Reading an antibody interface on a DUF6894 family protein

The surface covered by this binder lay on a DUF6894 family protein from Sphingomonas. It comprised one face of a helix, bearing two tyrosines, a valine, a glutamate and an arginine, together with a strand phenylalanine and a loop of acidic and hydrophobic residues. The binder was an antibody Fv, numbered here sequentially along each chain rather than by an antibody scheme.

The target sequence was: MPRYFFHSADGERSYDEEGVELADDEAARNAAVGYAGEVLRYGGSELWDHGQWRVEVTDQEHQLLFTVITLAVDAPARPRRSST

The starting Fv was: VH: QVQLVQSGAEVQKPGASVKVSCKASGYTSTVYAINWVRQATGQGLEWMGWMLMQFPHTGYAQKFQGRVTLTRNTSISTAYMELTSLRSEDTAVYYCATVDESNRSPNLRFDYWGQGTLVTVSS VL: DIQLTQSPSSLSASVGDSVTITCRASQGIGNYLAWYQQRPGKVPEVLIYAASNLQSGVPSRFSGSGSGTDFTLTISSLQPEDVATYYCQKSDSAPFTFGQGTRLEIK

Folding the sequences together gives this model.
Amino acid sequence: MPRYFFHSADGERSYDEEGVELADDEAARNAAVGYAGEVLRYGGSELWDHGQWRVEVTDQEHQLLFTVITLAVDAPARPRRSST
Amino acid sequence: QVQLVQSGAEVQKPGASVKVSCKASGYTSTVYAINWVRQATGQGLEWMGWMLMQFPHTGYAQKFQGRVTLTRNTSISTAYMELTSLRSEDTAVYYCATVDESNRSPNLRFDYWGQGTLVTVSS
Amino acid sequence: DIQLTQSPSSLSASVGDSVTITCRASQGIGNYLAWYQQRPGKVPEVLIYAASNLQSGVPSRFSGSGSGTDFTLTISSLQPEDVATYYCQKSDSAPFTFGQGTRLEIK
């Protein structure tokens, strides 16, 4: 089974050195969406702090296969208050 | 039923590092988060950080940024917390904790706790 | 990070009394606050979630209220087994910050 690597970025990169064996690229696409979903569930404030967050999926040869991008954008009428 | 089982007590010298393990079992879902919380003797609970078990995503409390590293080994469902440059004030019980699979954001409370691991840093 | 401040830091009360512990958040957190009980020598356990919902198996003498920045845990008809330290926690998403704790003793 091919091995896929799920890297994340939200201002600093987090590299996946372990990877996971999945049946094919379609399984890896679905896993990337699941990863993004769990990050939103547990770390939702991180998205608002950086405005975006992404998962980049590579194969064993370090080729970028696809990316899941998550964005949070305020409407002009309700700007986000400063956090920090 | 979810169970979290931690490694045994540790004694370390100042300046050393410690790595505590937390083995999870009883999950039916493929992805879940492990949180780390410590408690110095007679003191309160301090949230240290969280990590997804299946993917290498972490978040840290500001106080511990740069000194704590969370890792995992997915094949054995085990999370690890490593704390470096130990000082006597790091003497504490270290817990792993997690949210029940049925809980929805934003009602994330720590339903399951490991038994705790005492780390003693003797000066 | 958001800070949670509990009051009082400690208290002593008699069996049968009603006691109140407060938790103040440095910023609004909606109703996403959990309360925990930690009995001596035990791991923490959830009492209340989402500010006012009783966790399954917790006696009805425990109740919670509040939203935004001000939250209250009330223990009515205090029992000997309620000797513990009580913690509030921001529970919506990371960071999952705890209050400093309130130690309850029985006279």

All structures and effects on binding were a model's predictions, presumably reasonable but never measured.

At the start, heavy-chain A33, W50, L52, V99 and L108 gathered around target Y42, whose backbone hydrogen bonded to that of light-chain A94. Heavy-chain F55 rested against target F6 and Y35, CDR-H3 held target R41, and the heavy-chain framework reached target E18. Each mutant was made from, and compared with, the best design so far, called the template.

There was reason to expect that heavy-chain Q54N, in CDR-H2, made binding stronger. The glutamine had no steady partner, while the asparagine, one methylene shorter, just grazed target V20. Elsewhere, heavy-chain V31 gained contact with target G34 and the backbone of heavy-chain S105 bonded to target R41, while heavy-chain V99 left target Y42 and light-chain A94 lost a hydrogen bond to target S45. The benefit may have come from this resettling of the loops. The mutant became the template.

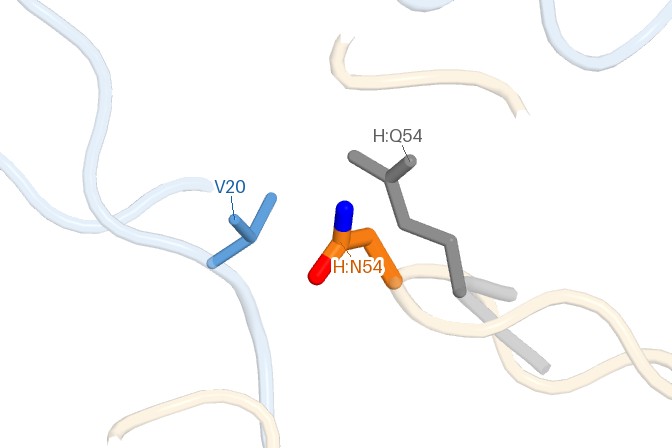
Heavy-chain Q54N is shown near target V20, with the old side chain gray, the new one orange and the target residue blue. These views use one predicted model apiece and draw its polar contacts as dashes; the discussion ignores those that don't recur across predictions.

It seemed from the model that light-chain F96W, in CDR-L3, left affinity lower. Either ring lay against target Y42, but with tryptophan present, heavy-chain L108 lost contact with target R41. The larger indole perhaps crowded its neighbours without finding a new partner, and it was not kept.

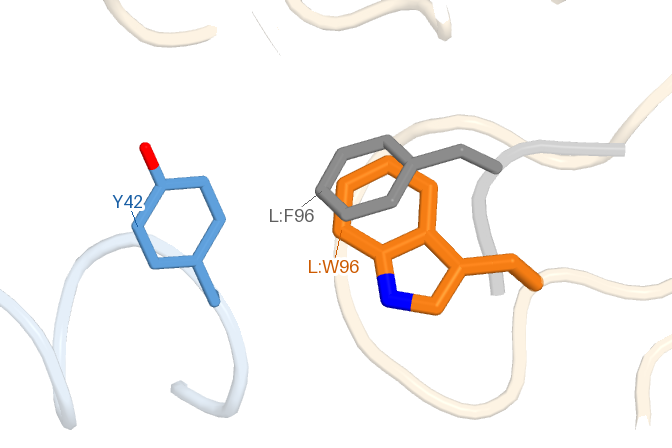
Light-chain F96W is shown beside target Y42.

Computed binding for light-chain S93V was essentially unaltered. The CDR-L3 serine had skimmed target R41, Y42, G43 and G44 at the end of the helix, whereas valine settled against Y42. That added nonpolar contact apparently brought little net benefit, and the template kept its serine.

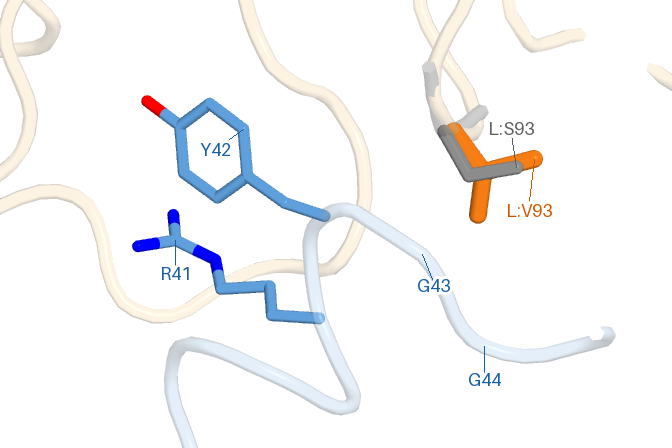
Light-chain S93V is shown with target R41, Y42, G43 and G44.

Given heavy-chain N35H and L52F together, predicted binding dropped sharply. In CDR-H1, histidine turned a glancing contact with target Y42 into packing and a hydrogen bond. In CDR-H2, phenylalanine kept the leucine's partners, target Y35 and E38, and added V39 and Y42. Other contacts formed too, but target R41 lost its hydrogen bond from the heavy-chain N103 backbone and its packing with heavy-chain L108. Two larger residues may have overfilled the space around target Y42, although neither could be blamed alone. Both were discarded.

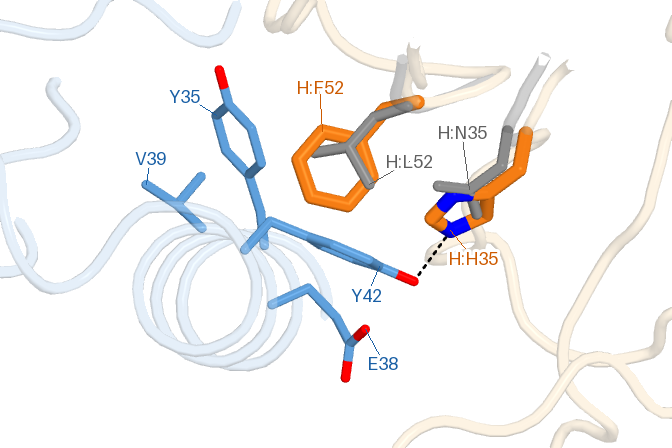
Heavy-chain N35H and L52F are shown with target Y35, E38, V39 and Y42.

The expected effect of heavy-chain V31F with N54H was that binding became neither stronger nor weaker. The CDR-H1 phenylalanine covered target G34 and E38 as valine had, and the histidine found no lasting partner. Heavy-chain H57 gained a hydrogen bond to target E46 and heavy-chain V99 met target Y42, but heavy-chain N103 lost its bond to target R41, and heavy-chain E101 approached the like charge of target E38. Gains and costs possibly cancelled, and the template stood.

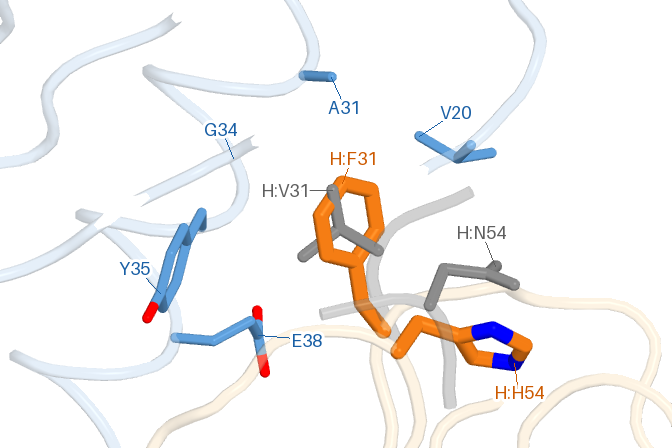
Heavy-chain V31F and N54H are shown with target V20, A31, G34, Y35 and E38.

Heavy-chain L108W, in CDR-H3, registered a fall in predicted affinity. Tryptophan lay on target R41 and Y42 just as leucine had, while heavy-chain N54 closed on target V20 and heavy-chain H57 bonded to target Y35. These contacts did not explain the loss, though a rigid indole may have fitted less comfortably. Leucine stayed.

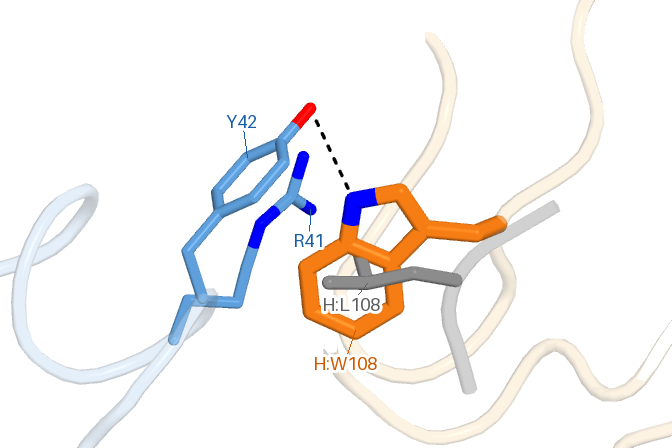
Heavy-chain L108W is shown against target R41 and Y42.

There was reason to expect that heavy-chain N35H with light-chain A94W made binding much weaker. The histidine pressed on target Y42, which the asparagine had only brushed. The tryptophan preserved the backbone bond to that tyrosine and added packing and a hydrogen bond with target E46, but heavy-chain L108 came away from target R41. Both mutants containing heavy-chain N35H had fared very poorly, which cast suspicion on the histidine without isolating it. Neither mutation was retained.

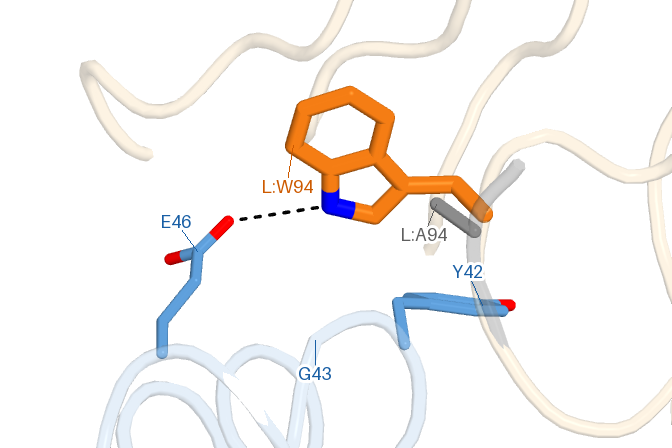
Light-chain A94W is shown with target Y42, G43 and E46.

Light-chain F96L appeared to leave modelled affinity higher. Leucine touched target Y42 as phenylalanine had, so the contacts alone offered no explanation. Taken with the tryptophan mutant, however, the order was leucine, then phenylalanine, then tryptophan, suggesting that a smaller hydrophobic side chain let the tyrosine seat more easily. The mutation joined heavy-chain Q54N in the template.

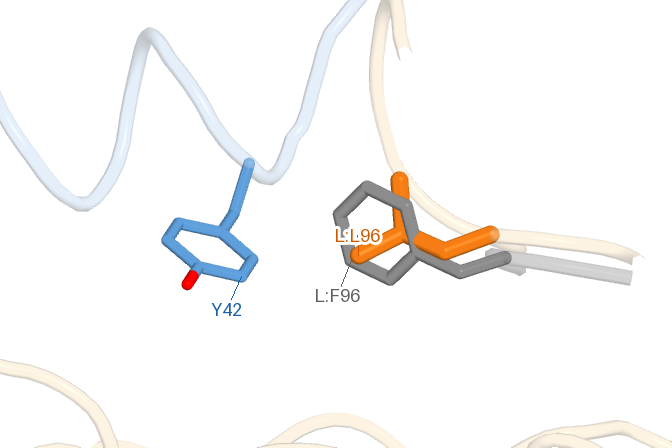
Light-chain F96L is shown beside target Y42.

For heavy-chain F55W, the computation gave much weaker binding. The CDR-H2 phenylalanine had spanned target F6 on the strand and target A31 and Y35 on the helix. Tryptophan held two of these but lost A31, and the backbone of heavy-chain T74 lost its bond to target E18. A new bond from heavy-chain H57 to target Y35 did not compensate. This hydrophobic patch seemed better shaped for a single ring, and phenylalanine remained.

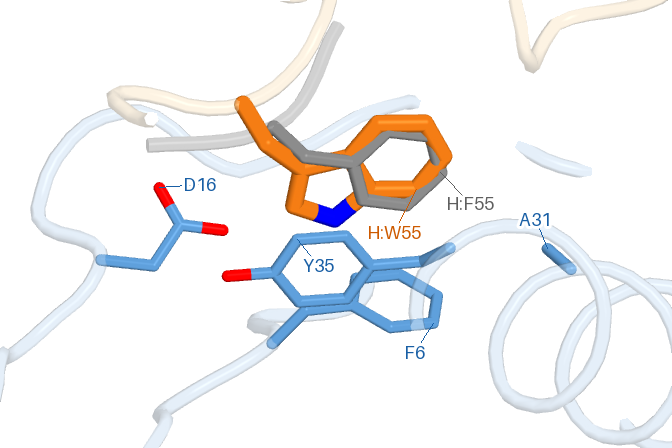
Heavy-chain F55W is shown among target F6, D16, A31 and Y35.

With light-chain A94I, predicted binding stayed about level. Isoleucine added side-chain contact with target Y42 and maintained the hydrogen bond between the two backbones. That bond, which needs no particular side chain, was plausibly the main contribution of this position. The template kept alanine.

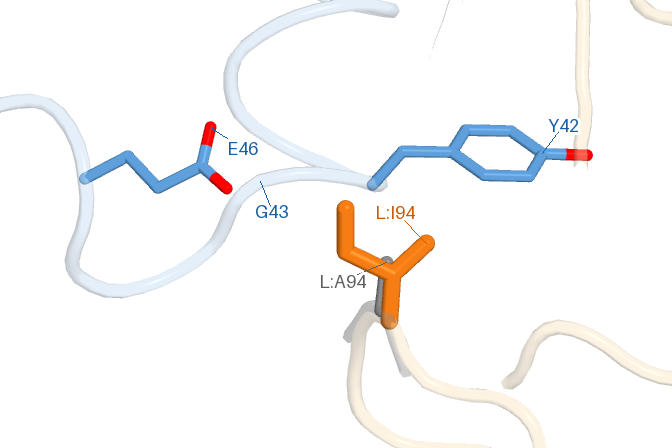
Light-chain A94I is shown with target Y42, G43 and E46.

The likely effect of heavy-chain L52N, as modelled, was far weaker binding. Leucine had lain across target Y35 and E38, whereas asparagine offered only a hydrogen bond to E38. Heavy-chain Y32 and N54 picked up contacts on the helix, but heavy-chain V31 left target G34 and E38, and heavy-chain F55 left target A31. An amide must shed water to enter an interface, and its bond probably repaid neither that cost nor the lost packing. The mutation was dropped.

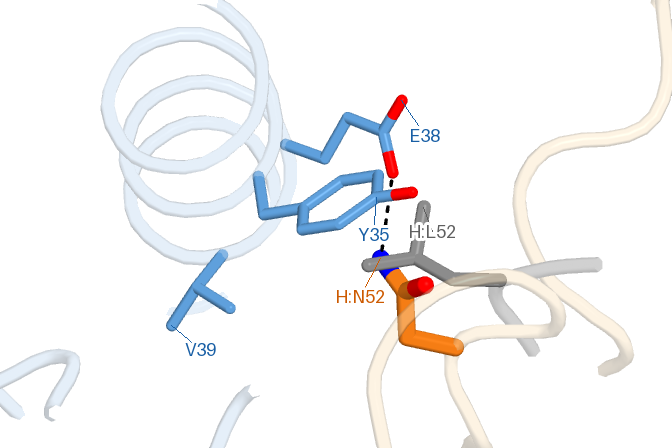
Heavy-chain L52N is shown with target Y35, E38 and V39.

Heavy-chain T30V with H57T registered a rise in predicted affinity. In CDR-H1, replacing the threonine hydroxyl with a methyl group turned a marginal touch on target L22 into hydrophobic packing. In CDR-H2, the new threonine kept the histidine's contacts with target Y35 and V39, gave up target W53, and hydrogen bonded to Y35. Heavy-chain W50 also lost contact with target V39. Each new side chain seemed chemically suited to its partner, but the credit could not be divided. Both entered the template.

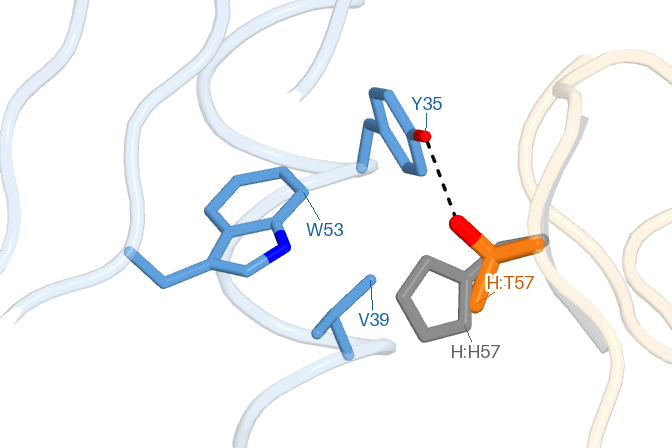
Heavy-chain H57T is shown with target Y35, V39 and W53.

There were grounds to expect that heavy-chain L108D weakened binding greatly. Aspartate stayed against target R41 and formed a salt bridge with it, but surrendered the leucine's contact with target Y42. Although light-chain S93 now met that tyrosine, the backbones of heavy-chain N103 and S105 both lost their bonds to the arginine. The charge pair apparently displaced a better arrangement, so an arginine on the target was not in itself a reason to supply an acid. The template was unchanged.

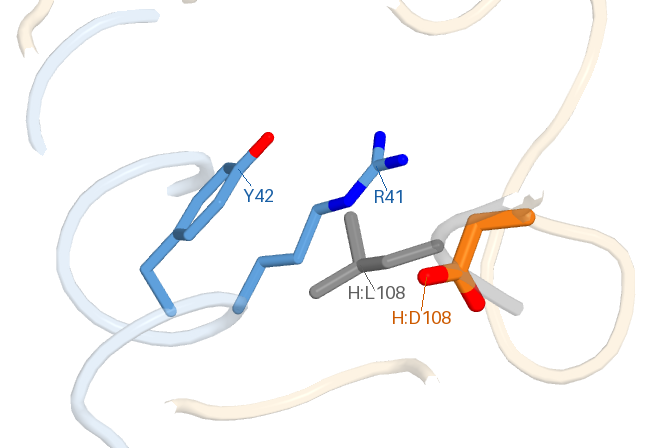
Heavy-chain L108D is shown against target R41 and Y42.

It seemed that heavy-chain L108Y with light-chain L96W left computed affinity far lower. Tyrosine retained contact with target R41 and Y42, and tryptophan reached R41 in addition to Y42. Some packing was gained elsewhere, but heavy-chain V31 left target E38, heavy-chain P56 left target Y35, and heavy-chain R72 lost its salt bridge to target D16. The bulky pair may have shifted the whole Fv, consistent with the earlier losses for tryptophan at each position. Both leucines were kept.

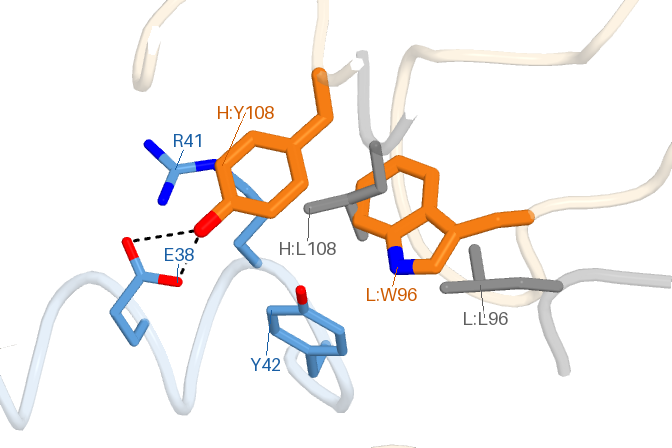
Heavy-chain L108Y and light-chain L96W are shown with target E38, R41 and Y42.

Computed binding for heavy-chain L52Q was much weaker. Unlike asparagine, glutamine preserved the packing on target Y35 and E38 while hydrogen bonding to E38, though the bridge from heavy-chain R72 to target D16 disappeared. Lost packing therefore could not account for both amides. More probably, this site disfavored a polar group in place of leucine's hydrocarbon, and leucine stayed.

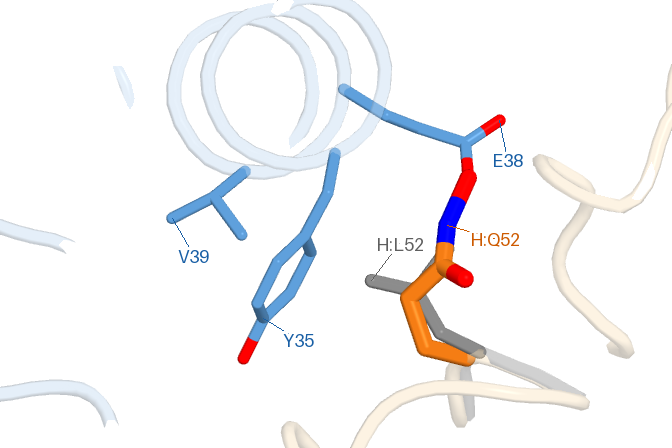
Heavy-chain L52Q is shown with target Y35, E38 and V39.

Given heavy-chain L108A, modelled binding dropped. Alanine still met target R41 but no longer reached Y42. Heavy-chain N35 and N107 gained contacts with target Y42 and R41 respectively, while more distant contacts with target D16, V20 and V39 were lost. With smaller, larger and charged replacements all faring worse, leucine appeared to have the size and character needed to span arginine and tyrosine, and it was retained.

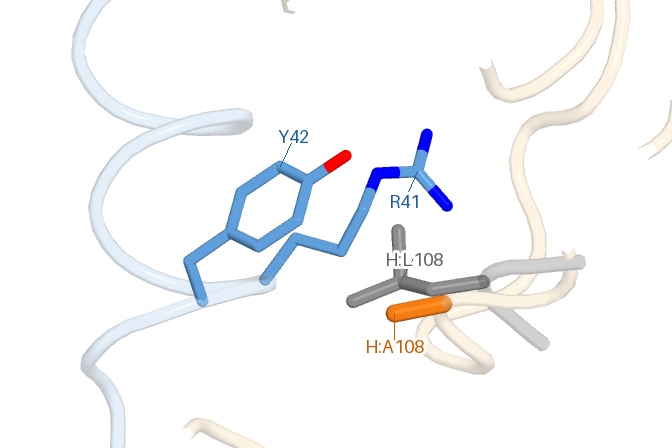
Heavy-chain L108A is shown against target R41 and Y42.

The expected effect of heavy-chain A33D, in CDR-H1, was little change in binding. Aspartate kept the alanine's contact with target Y42 and added a hydrogen bond to it. The bond may have roughly offset the cost of taking a carboxylate out of water. The mutation was not carried forward.

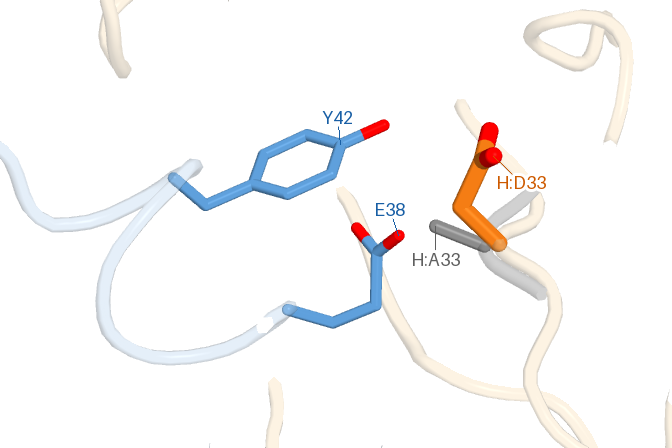
Heavy-chain A33D is shown with target E38 and Y42.

The best design overall carried heavy-chain T30V, Q54N and H57T with light-chain F96L. It was predicted to bind far better than the starting Fv, and its interface was modelled with confidence.

Its sequence was: VH: QVQLVQSGAEVQKPGASVKVSCKASGYTSVVYAINWVRQATGQGLEWMGWMLMNFPTTGYAQKFQGRVTLTRNTSISTAYMELTSLRSEDTAVYYCATVDESNRSPNLRFDYWGQGTLVTVSS VL: DIQLTQSPSSLSASVGDSVTITCRASQGIGNYLAWYQQRPGKVPEVLIYAASNLQSGVPSRFSGSGSGTDFTLTISSLQPEDVATYYCQKSDSAPLTFGQGTRLEIK

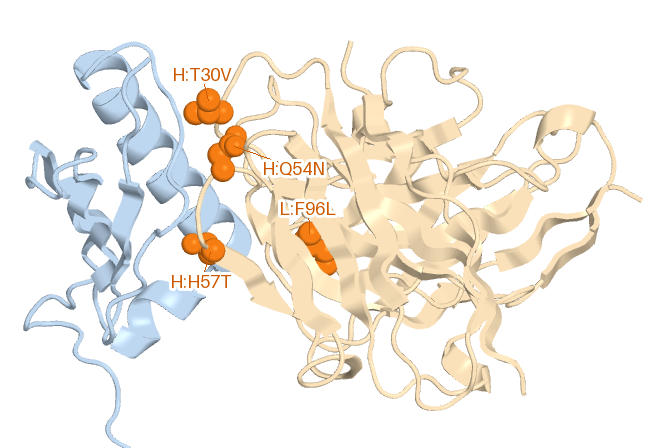
The whole final complex is shown with the target pale blue, the binder pale orange and the side chains that differ from the start as orange spheres.

Taken together, the predictions favored a binder that enclosed target Y42 without crowding it. Leucines suited heavy-chain 108 and light-chain 96, alongside heavy-chain A33 and W50, a hydrogen bond from heavy-chain N35 and the backbone bond from light-chain A94. Around target Y35, they favored leucine at heavy-chain 52 and phenylalanine at heavy-chain 55. Asparagine at heavy-chain 54 lay by target V20, and valine at heavy-chain 30 with threonine at heavy-chain 57, tested only as a pair, met target L22 and Y35. Polar contacts completed the interface, from the backbones of heavy-chain N103 and S105 to target R41, and from heavy-chain R72 and T74 to the acidic loop bearing target D16 and E18.

The predictions argued against amides at heavy-chain 52, tryptophan at heavy-chain 55 or light-chain 96, and bulky, tiny or acidic residues at heavy-chain 108, with histidine at heavy-chain 35 under suspicion. On this surface they generally favored a well-fitted side chain of moderate size over extra bulk, and a new hydrogen bond or salt bridge did not make up for displacing a well-placed leucine.